Engineer: A phenylalanine on a helix of the target, the ribonuclease P protein component from Bacteroidota, sits amid several side chains of our nanobody binder. Numbering runs sequentially along each chain, not by an antibody scheme.

The target is MSFSYPKKEKLKSQKLIEKLFSEGKSIGAYPLRIVYLKSNFEDDTRFKTGVSVSKRNFKNAVDRNHIKRLLREAYRLNKAVYFNNILSSYALMILYIGKDGTDFESINTKMKDLLDAFSKKVSETK

The starting binder is EVQLVESGGGLVQAGGSLRLSCVASGITIKNAWMAWYRQPPGNERDWVATIIDNFTMYADSVKGRFTVSRDNAKNTLYLQMNSLEPEDTATYYCWDNEHNIWGQGTLVTVSS

Predicted complex (target, then binder):
Amino acid sequence: MSFSYPKKEKLKSQKLIEKLFSEGKSIGAYPLRIVYLKSNFEDDTRFKTGVSVSKRNFKNAVDRNHIKRLLREAYRLNKAVYFNNILSSYALMILYIGKDGTDFESINTKMKDLLDAFSKKVSETK
Amino acid sequence: EVQLVESGGGLVQAGGSLRLSCVASGITIKNAWMAWYRQPPGNERDWVATIIDNFTMYADSVKGRFTVSRDNAKNTLYLQMNSLEPEDTATYYCWDNEHNIWGQGTLVTVSS
Repeated sequence: MSFSYPKKEKLKSQKLIEKLFSEGKSIGAYPLRIVYLKSNFEDDTRFKTGVSVSKRNFKNAVDRNHIKRLLREAYRLNKAVYFNNILSSYALMILYIGKDGTDFESINTKMKDLLDAFSKKVSETK
Repeated sequence: EVQLVESGGGLVQAGGSLRLSCVASGITIKNAWMAWYRQPPGNERDWVATIIDNFTMYADSVKGRFTVSRDNAKNTLYLQMNSLEPEDTATYYCWDNEHNIWGQGTLVTVSS
């Protein structure tokens, strides 16, 4: 079981990001939200995932980057457990929509809830 | 009954500005995934902007010129359109992702 979050699994294509926000769906576990879109990738990558923090809630880039690091760490540690039974490929964006600062323990707890809900939702789809 | 009603369209000179409104009734749009689309004459409907809670995302063609926002007290979605160009001419629609509901559209015509 890999806990890595390599460059090929990072969502960076502007076109794919636009498609995600024009055609995707979302599930929330406040203060987190996941936006997802079933996708096909040319390599064997199953998930391309990005993280984002609302600029409206956090004007300071240092604060946004801190929260982004917490999101990536929590995602990296939990993805394998919750994605093991997902057969399709997805583009994902994990959003922090909270208005207050946070810590890893809080983020990690809600990341588990979020990924569990996502996994259950997409595993119902055939 | 759930309705989205757009307004604020009209004729504007290139370089000008307009603000579109989308008033929702029968649903609350607070924190919802709402979006603006546009349909140029004789063309398909194109995505313009999305707002989810207070997170926003824009099509490349409108970045820096358009701003989506929401007034929860008025249950209204806005699109501020600046530096308008003739290629922005279209019927603009607001859309609610969760319920897949569209408004009737409001026409924006940008003349050179």

How do they meet?

Analyst: The structures are computed, and each outcome reflects how a prediction model rates the interface, with nothing measured. That phenylalanine, target F21, is surrounded by binder W33 in CDR1, W47 in the framework, and T50, I52, F55 and M57 in CDR2. Each mutant is built on and compared with the baseline, the best design so far.

Engineer: What does T50->V do in the binder's CDR2?

Analyst: It underperforms badly in silico. Valine still rests against target F21 but lacks the hydroxyl that hydrogen-bonds to its backbone. Binder Y37 and W47 also lose contact with target S22, so that bond may help seat the framework.

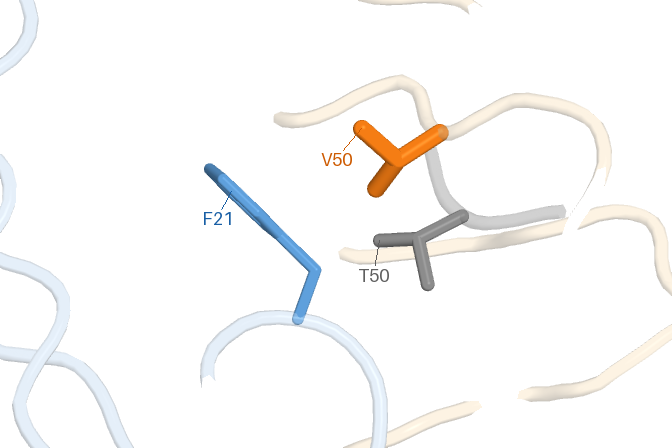
T50->V beside target F21, with the old side chain gray, the new one orange and target residues blue. In every panel, a dashed line is a polar contact in that particular model; the discussion ignores those that don't recur across predictions.

Engineer: And N54->S with F55->G, in the same loop?

Analyst: This mutant also underperforms by a wide margin. In the baseline, N54 hydrogen-bonds to target S54 and N57, while F55 lies against target F21, S52 and L95. The mutant has no reliable placement, so its contacts cannot explain the drop.

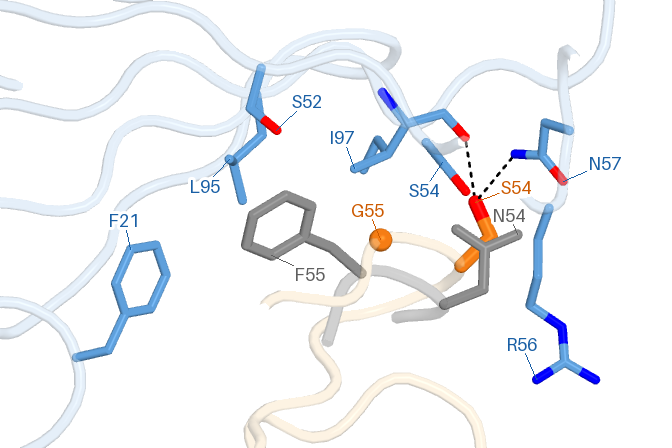
N54->S and F55->G near target F21, S52, S54, N57 and L95.

Engineer: What about N54->D?

Analyst: It performs about level with the baseline and is not kept. A salt bridge to target R56 replaces the hydrogen bonds to target S54 and N57, apparently an even trade.

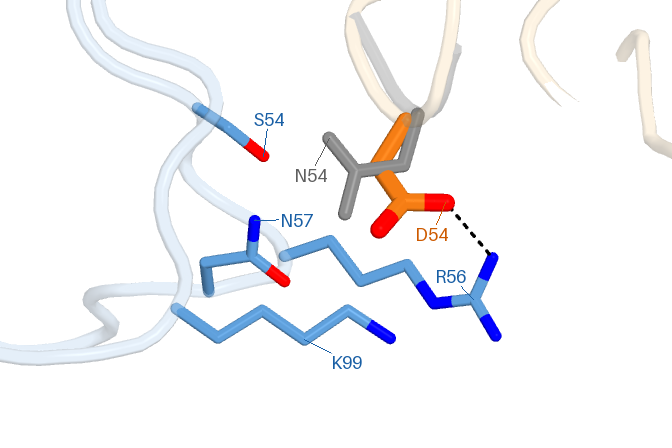
N54->D near target S54, R56 and N57.

Engineer: Suppose M57->E is paired with N100->D in CDR3.

Analyst: The pair underperforms. Glutamate keeps methionine's contact with target F21 but loses target I17, and position 100 makes no lasting contact either way. A charge may suit this nonpolar patch poorly, though neither substitution is tested alone.

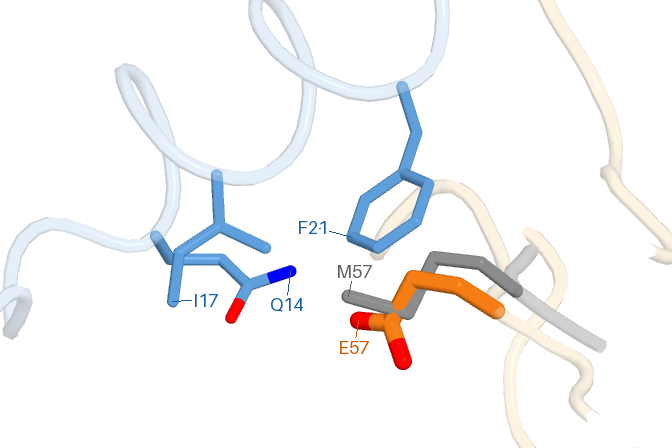
M57->E near target Q14, I17 and F21.

Engineer: How does N54->S fare by itself?

Analyst: It roughly matches the baseline, so asparagine stays. Serine still hydrogen-bonds to target N57, and a backbone bond links it to target S54. This points to the removal of binder F55 as the likely problem in the earlier pair.

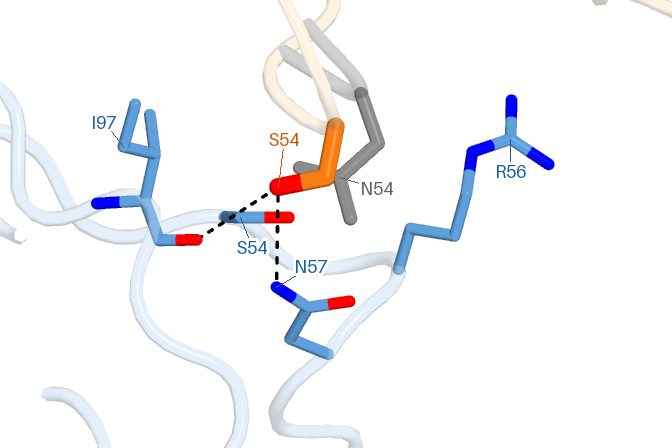
N54->S near target S54, R56 and N57.

Engineer: What happens with I52->R?

Analyst: It underperforms severely. Isoleucine sits against target F21, whereas the arginine mutant cannot be placed with confidence. A long, charged side chain plausibly fits poorly beside that ring.

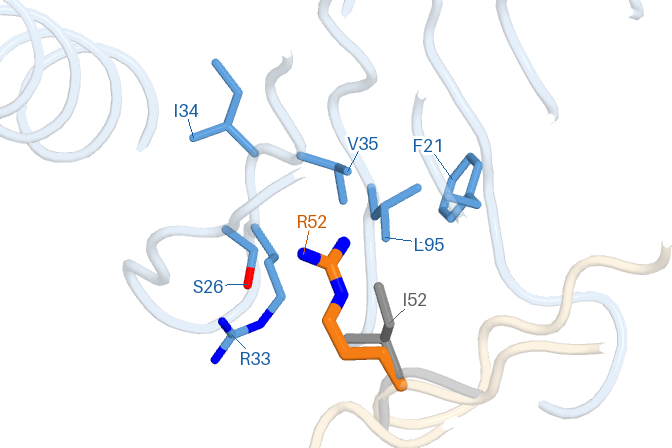
I52->R, laid onto the earlier design's pose, near target F21, R33, V35 and L95.

Engineer: And W33->F, over in CDR1?

Analyst: This one outperforms in silico and becomes the baseline. Phenylalanine keeps tryptophan's contacts with target F21, G24 and K25 while giving up S26 and V35. Binder N31 gains a backbone hydrogen bond to target R33, so the smaller ring may let the loop settle better.

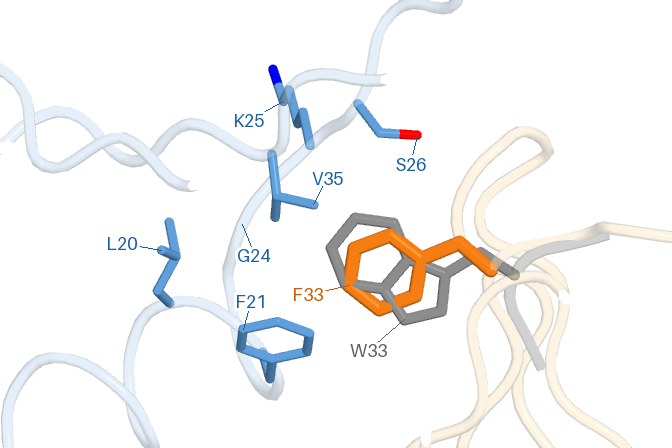
W33->F near target F21, G24, K25, S26 and V35.

Engineer: What of M57->L with A59->P in CDR2?

Analyst: Together they outperform the baseline, and both carry forward. Methionine at this stage touches only target F21, while leucine also reaches I17 and E18 on that helix. Proline grazes target E18, where alanine has no stable contact. Fuller packing or a stiffer backbone could contribute, but the two cannot be separated.

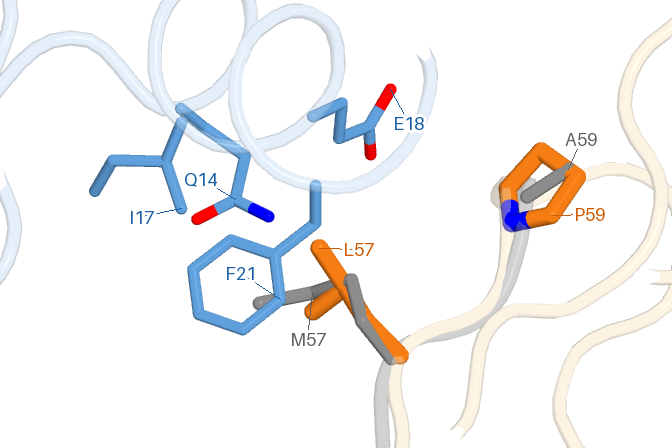
M57->L and A59->P near target I17, E18 and F21.

Engineer: How does F55->W compare?

Analyst: It underperforms. Phenylalanine now lies against target S52, V53, S54 and L95. Tryptophan loses V53, though it adds target F21 and a hydrogen bond to S52. Binder L57 loses target I17 and E18, suggesting that the larger ring disturbs its neighbor.

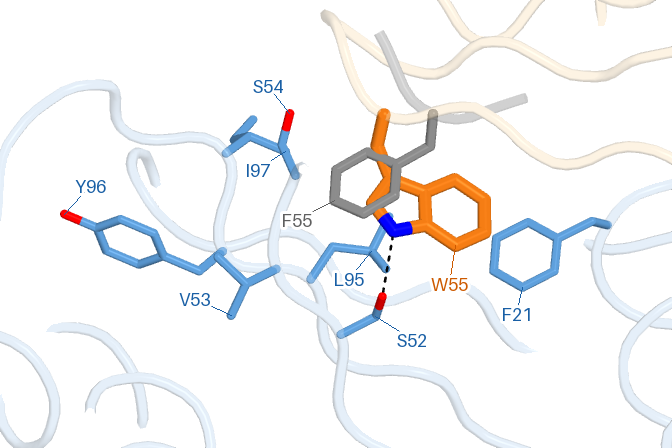
F55->W near target F21, S52, V53, S54 and L95.

Engineer: And A32->K in CDR1 with F55->L?

Analyst: The mutant underperforms by a lot. Leucine retains only target S54 and L95, and lysine loses alanine's faint contact with target R33. Binder N31 also loses its bond to that arginine. Either reduced packing or the added positive charge could be responsible.

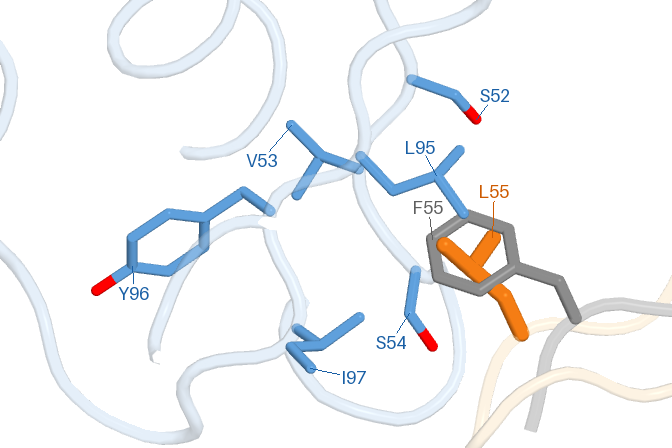
F55->L near target S52, V53, S54 and L95.

Engineer: What if I52->F comes with F55->Y?

Analyst: That combination underperforms heavily. Baseline I52 touches target F21, R33 and V35, while F55 covers the patch around target L95. Both replacements are bulkier and might crowd the interface, but there is no dependable pose to show it.

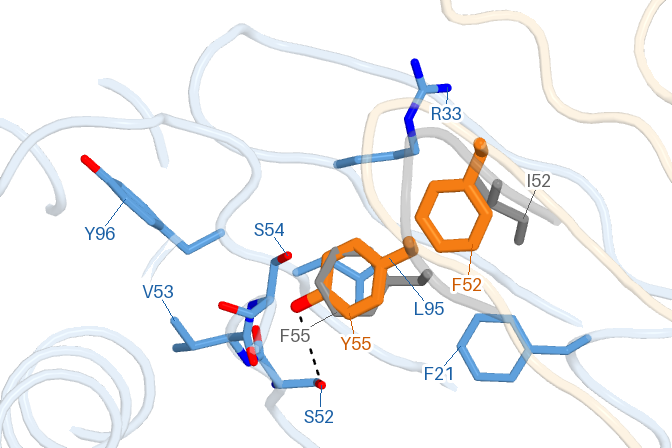
I52->F and F55->Y near target F21, R33, S52 and L95.

Engineer: How about F55->M with its neighbor T56->Q?

Analyst: In silico, it underperforms sharply. Methionine touches the same four target residues as phenylalanine, and glutamine reaches target R56, which threonine does not. Despite gains elsewhere, binder N54 loses its bond to target S54, and binder L57 loses target I17 and E18. These mixed changes do not readily explain so large a drop.

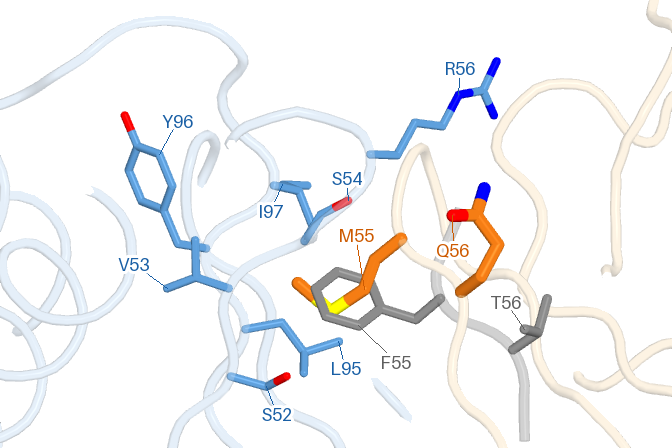
F55->M and T56->Q near target S52, V53, S54, R56 and L95.

Engineer: What does F33->G do?

Analyst: It greatly underperforms the baseline. Glycine gives up the ring's contacts with target F21, G24 and K25, and binder N31 and I52 lose target R33. The ring probably both covers the target and supports its own loop.

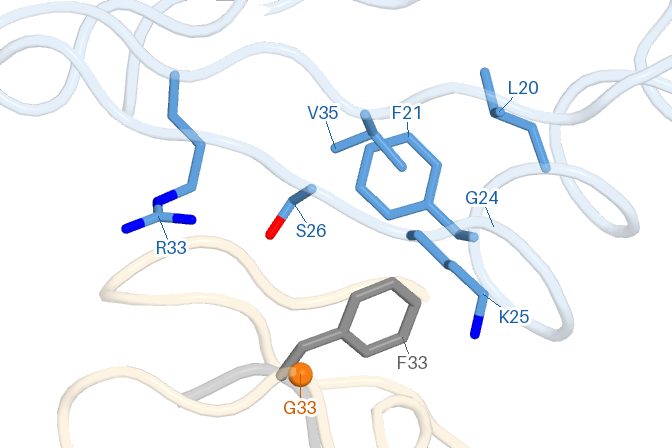
F33->G near target F21, G24, K25 and R33.

Engineer: And L57->Y?

Analyst: Tyrosine outperforms leucine in silico, giving a new baseline. It keeps only target F21, dropping I17 and E18. However, binder W47 gains contact with F21, and binder D53 forms a salt bridge with target R33, so the benefit may lie in how the surrounding interface settles.

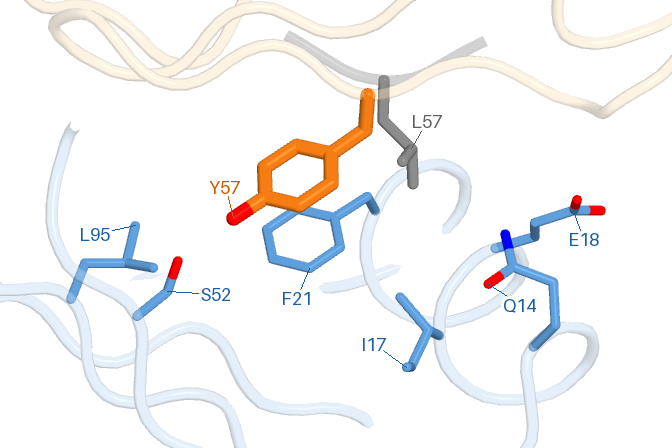
L57->Y near target I17, E18 and F21.

Engineer: What comes of F33->Y?

Analyst: It underperforms. Tyrosine hydrogen-bonds to the backbone of target F21 and G24 and touches G24, K25 and S26, but loses phenylalanine's packing against F21. The new bonds seem not to repay that nonpolar contact.

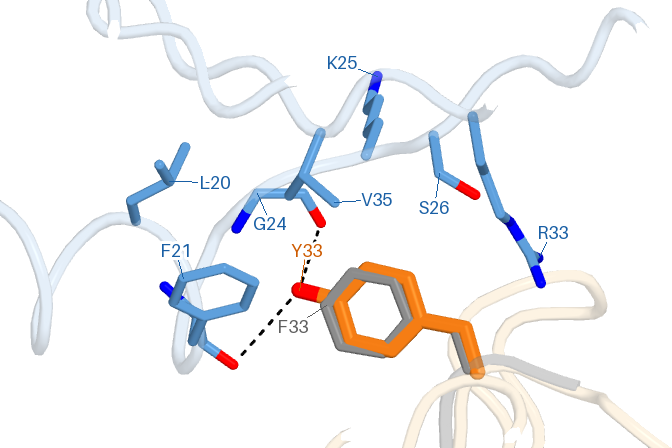
F33->Y near target F21, G24, K25 and S26.

Engineer: And Y57->M, restoring the starting residue?

Analyst: The reversion underperforms. Methionine touches target I17 as well as F21, but the salt bridge from binder D53 to target R33 disappears. Reaching more of the helix is apparently not enough.

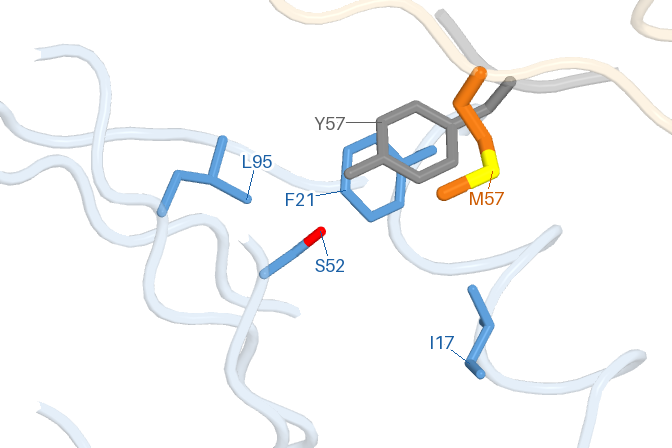
Y57->M near target I17 and F21.

Engineer: What about D53->G with P59->A?

Analyst: This pair underperforms by a large margin. Glycine loses aspartate's salt bridge to target R33 and its contact with target I97, while alanine loses proline's light touch on target E18. Binder W47 also parts from target E18 and F21. A new salt bridge from binder K63 to E18 evidently does not compensate, and neither substitution can be blamed alone.

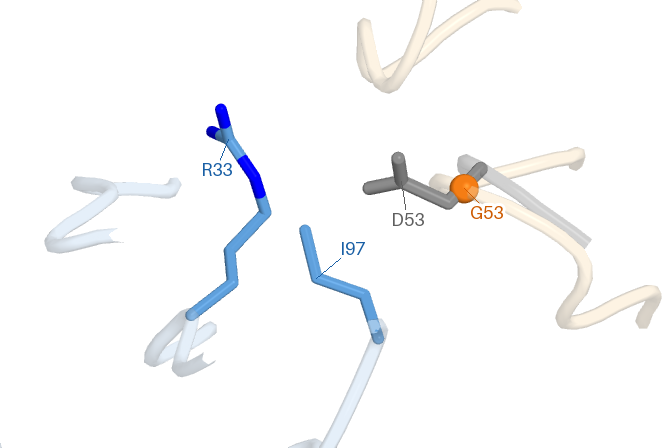
D53->G near target R33 and I97.

Engineer: How does F33->A fare?

Analyst: It underperforms steeply in silico. Alanine only brushes target S26, in place of the ring's contacts with F21, G24 and K25, and binder N31 loses its bond to target R33. Like glycine, it seems too small for this space.

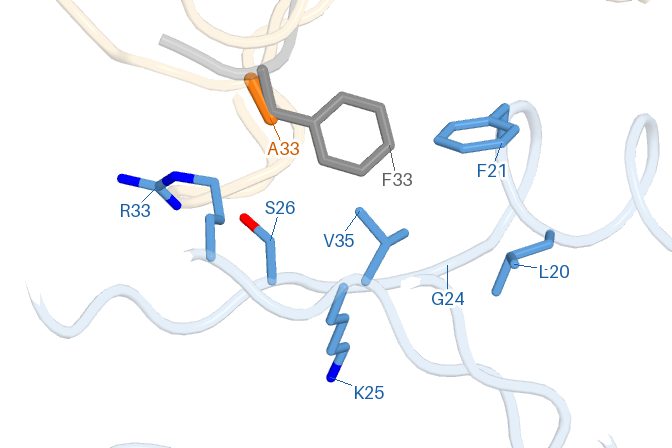
F33->A near target F21, G24, K25, S26 and R33.

Engineer: Which design is best overall?

Analyst: The one carrying W33->F, M57->Y and A59->P. It far outperforms the start in silico, and its interface is predicted with confidence.

Its sequence is EVQLVESGGGLVQAGGSLRLSCVASGITIKNAFMAWYRQPPGNERDWVATIIDNFTYYPDSVKGRFTVSRDNAKNTLYLQMNSLEPEDTATYYCWDNEHNIWGQGTLVTVSS

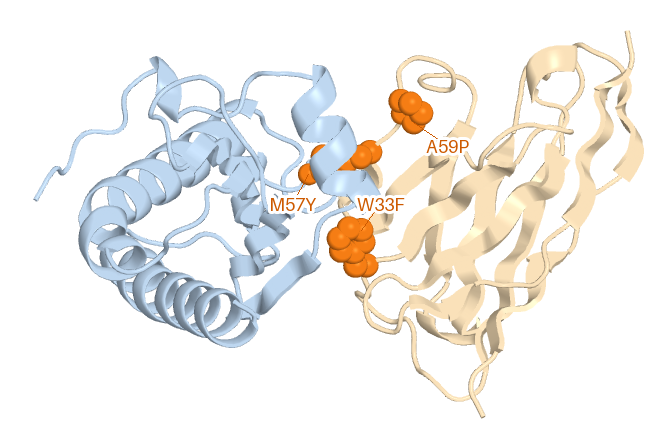
The whole final complex, with the target pale blue, the binder pale orange and side chains that differ from the start as orange spheres.

Engineer: So what does this target want from a binder?

Analyst: The predictions favor a close, uncharged enclosure of target F21 by binder F33, W47, T50, I52 and Y57. At position 33, phenylalanine does better than larger, more polar or tiny residues, and tyrosine leads those tried at 57. Position 50 appears to need threonine's hydroxyl for the target backbone. Nearby, binder F55 covers target S52, V53, S54, L95 and Y96, and every mutant replacing it underperforms, though most carry a second substitution.

Around that core, the favored design has a salt bridge from binder D53 to target R33, and hydrogen bonds from binder Y37 and N97 to the backbone of target S22 and G24. It keeps P59, whose own contribution is unresolved. Binder position 54 accepts small polar residues: asparagine, aspartate or serine. For predicted binding, avoid arginine at 52, be wary of an acid at 57, and neither remove nor enlarge the phenyl rings at 33 and 55.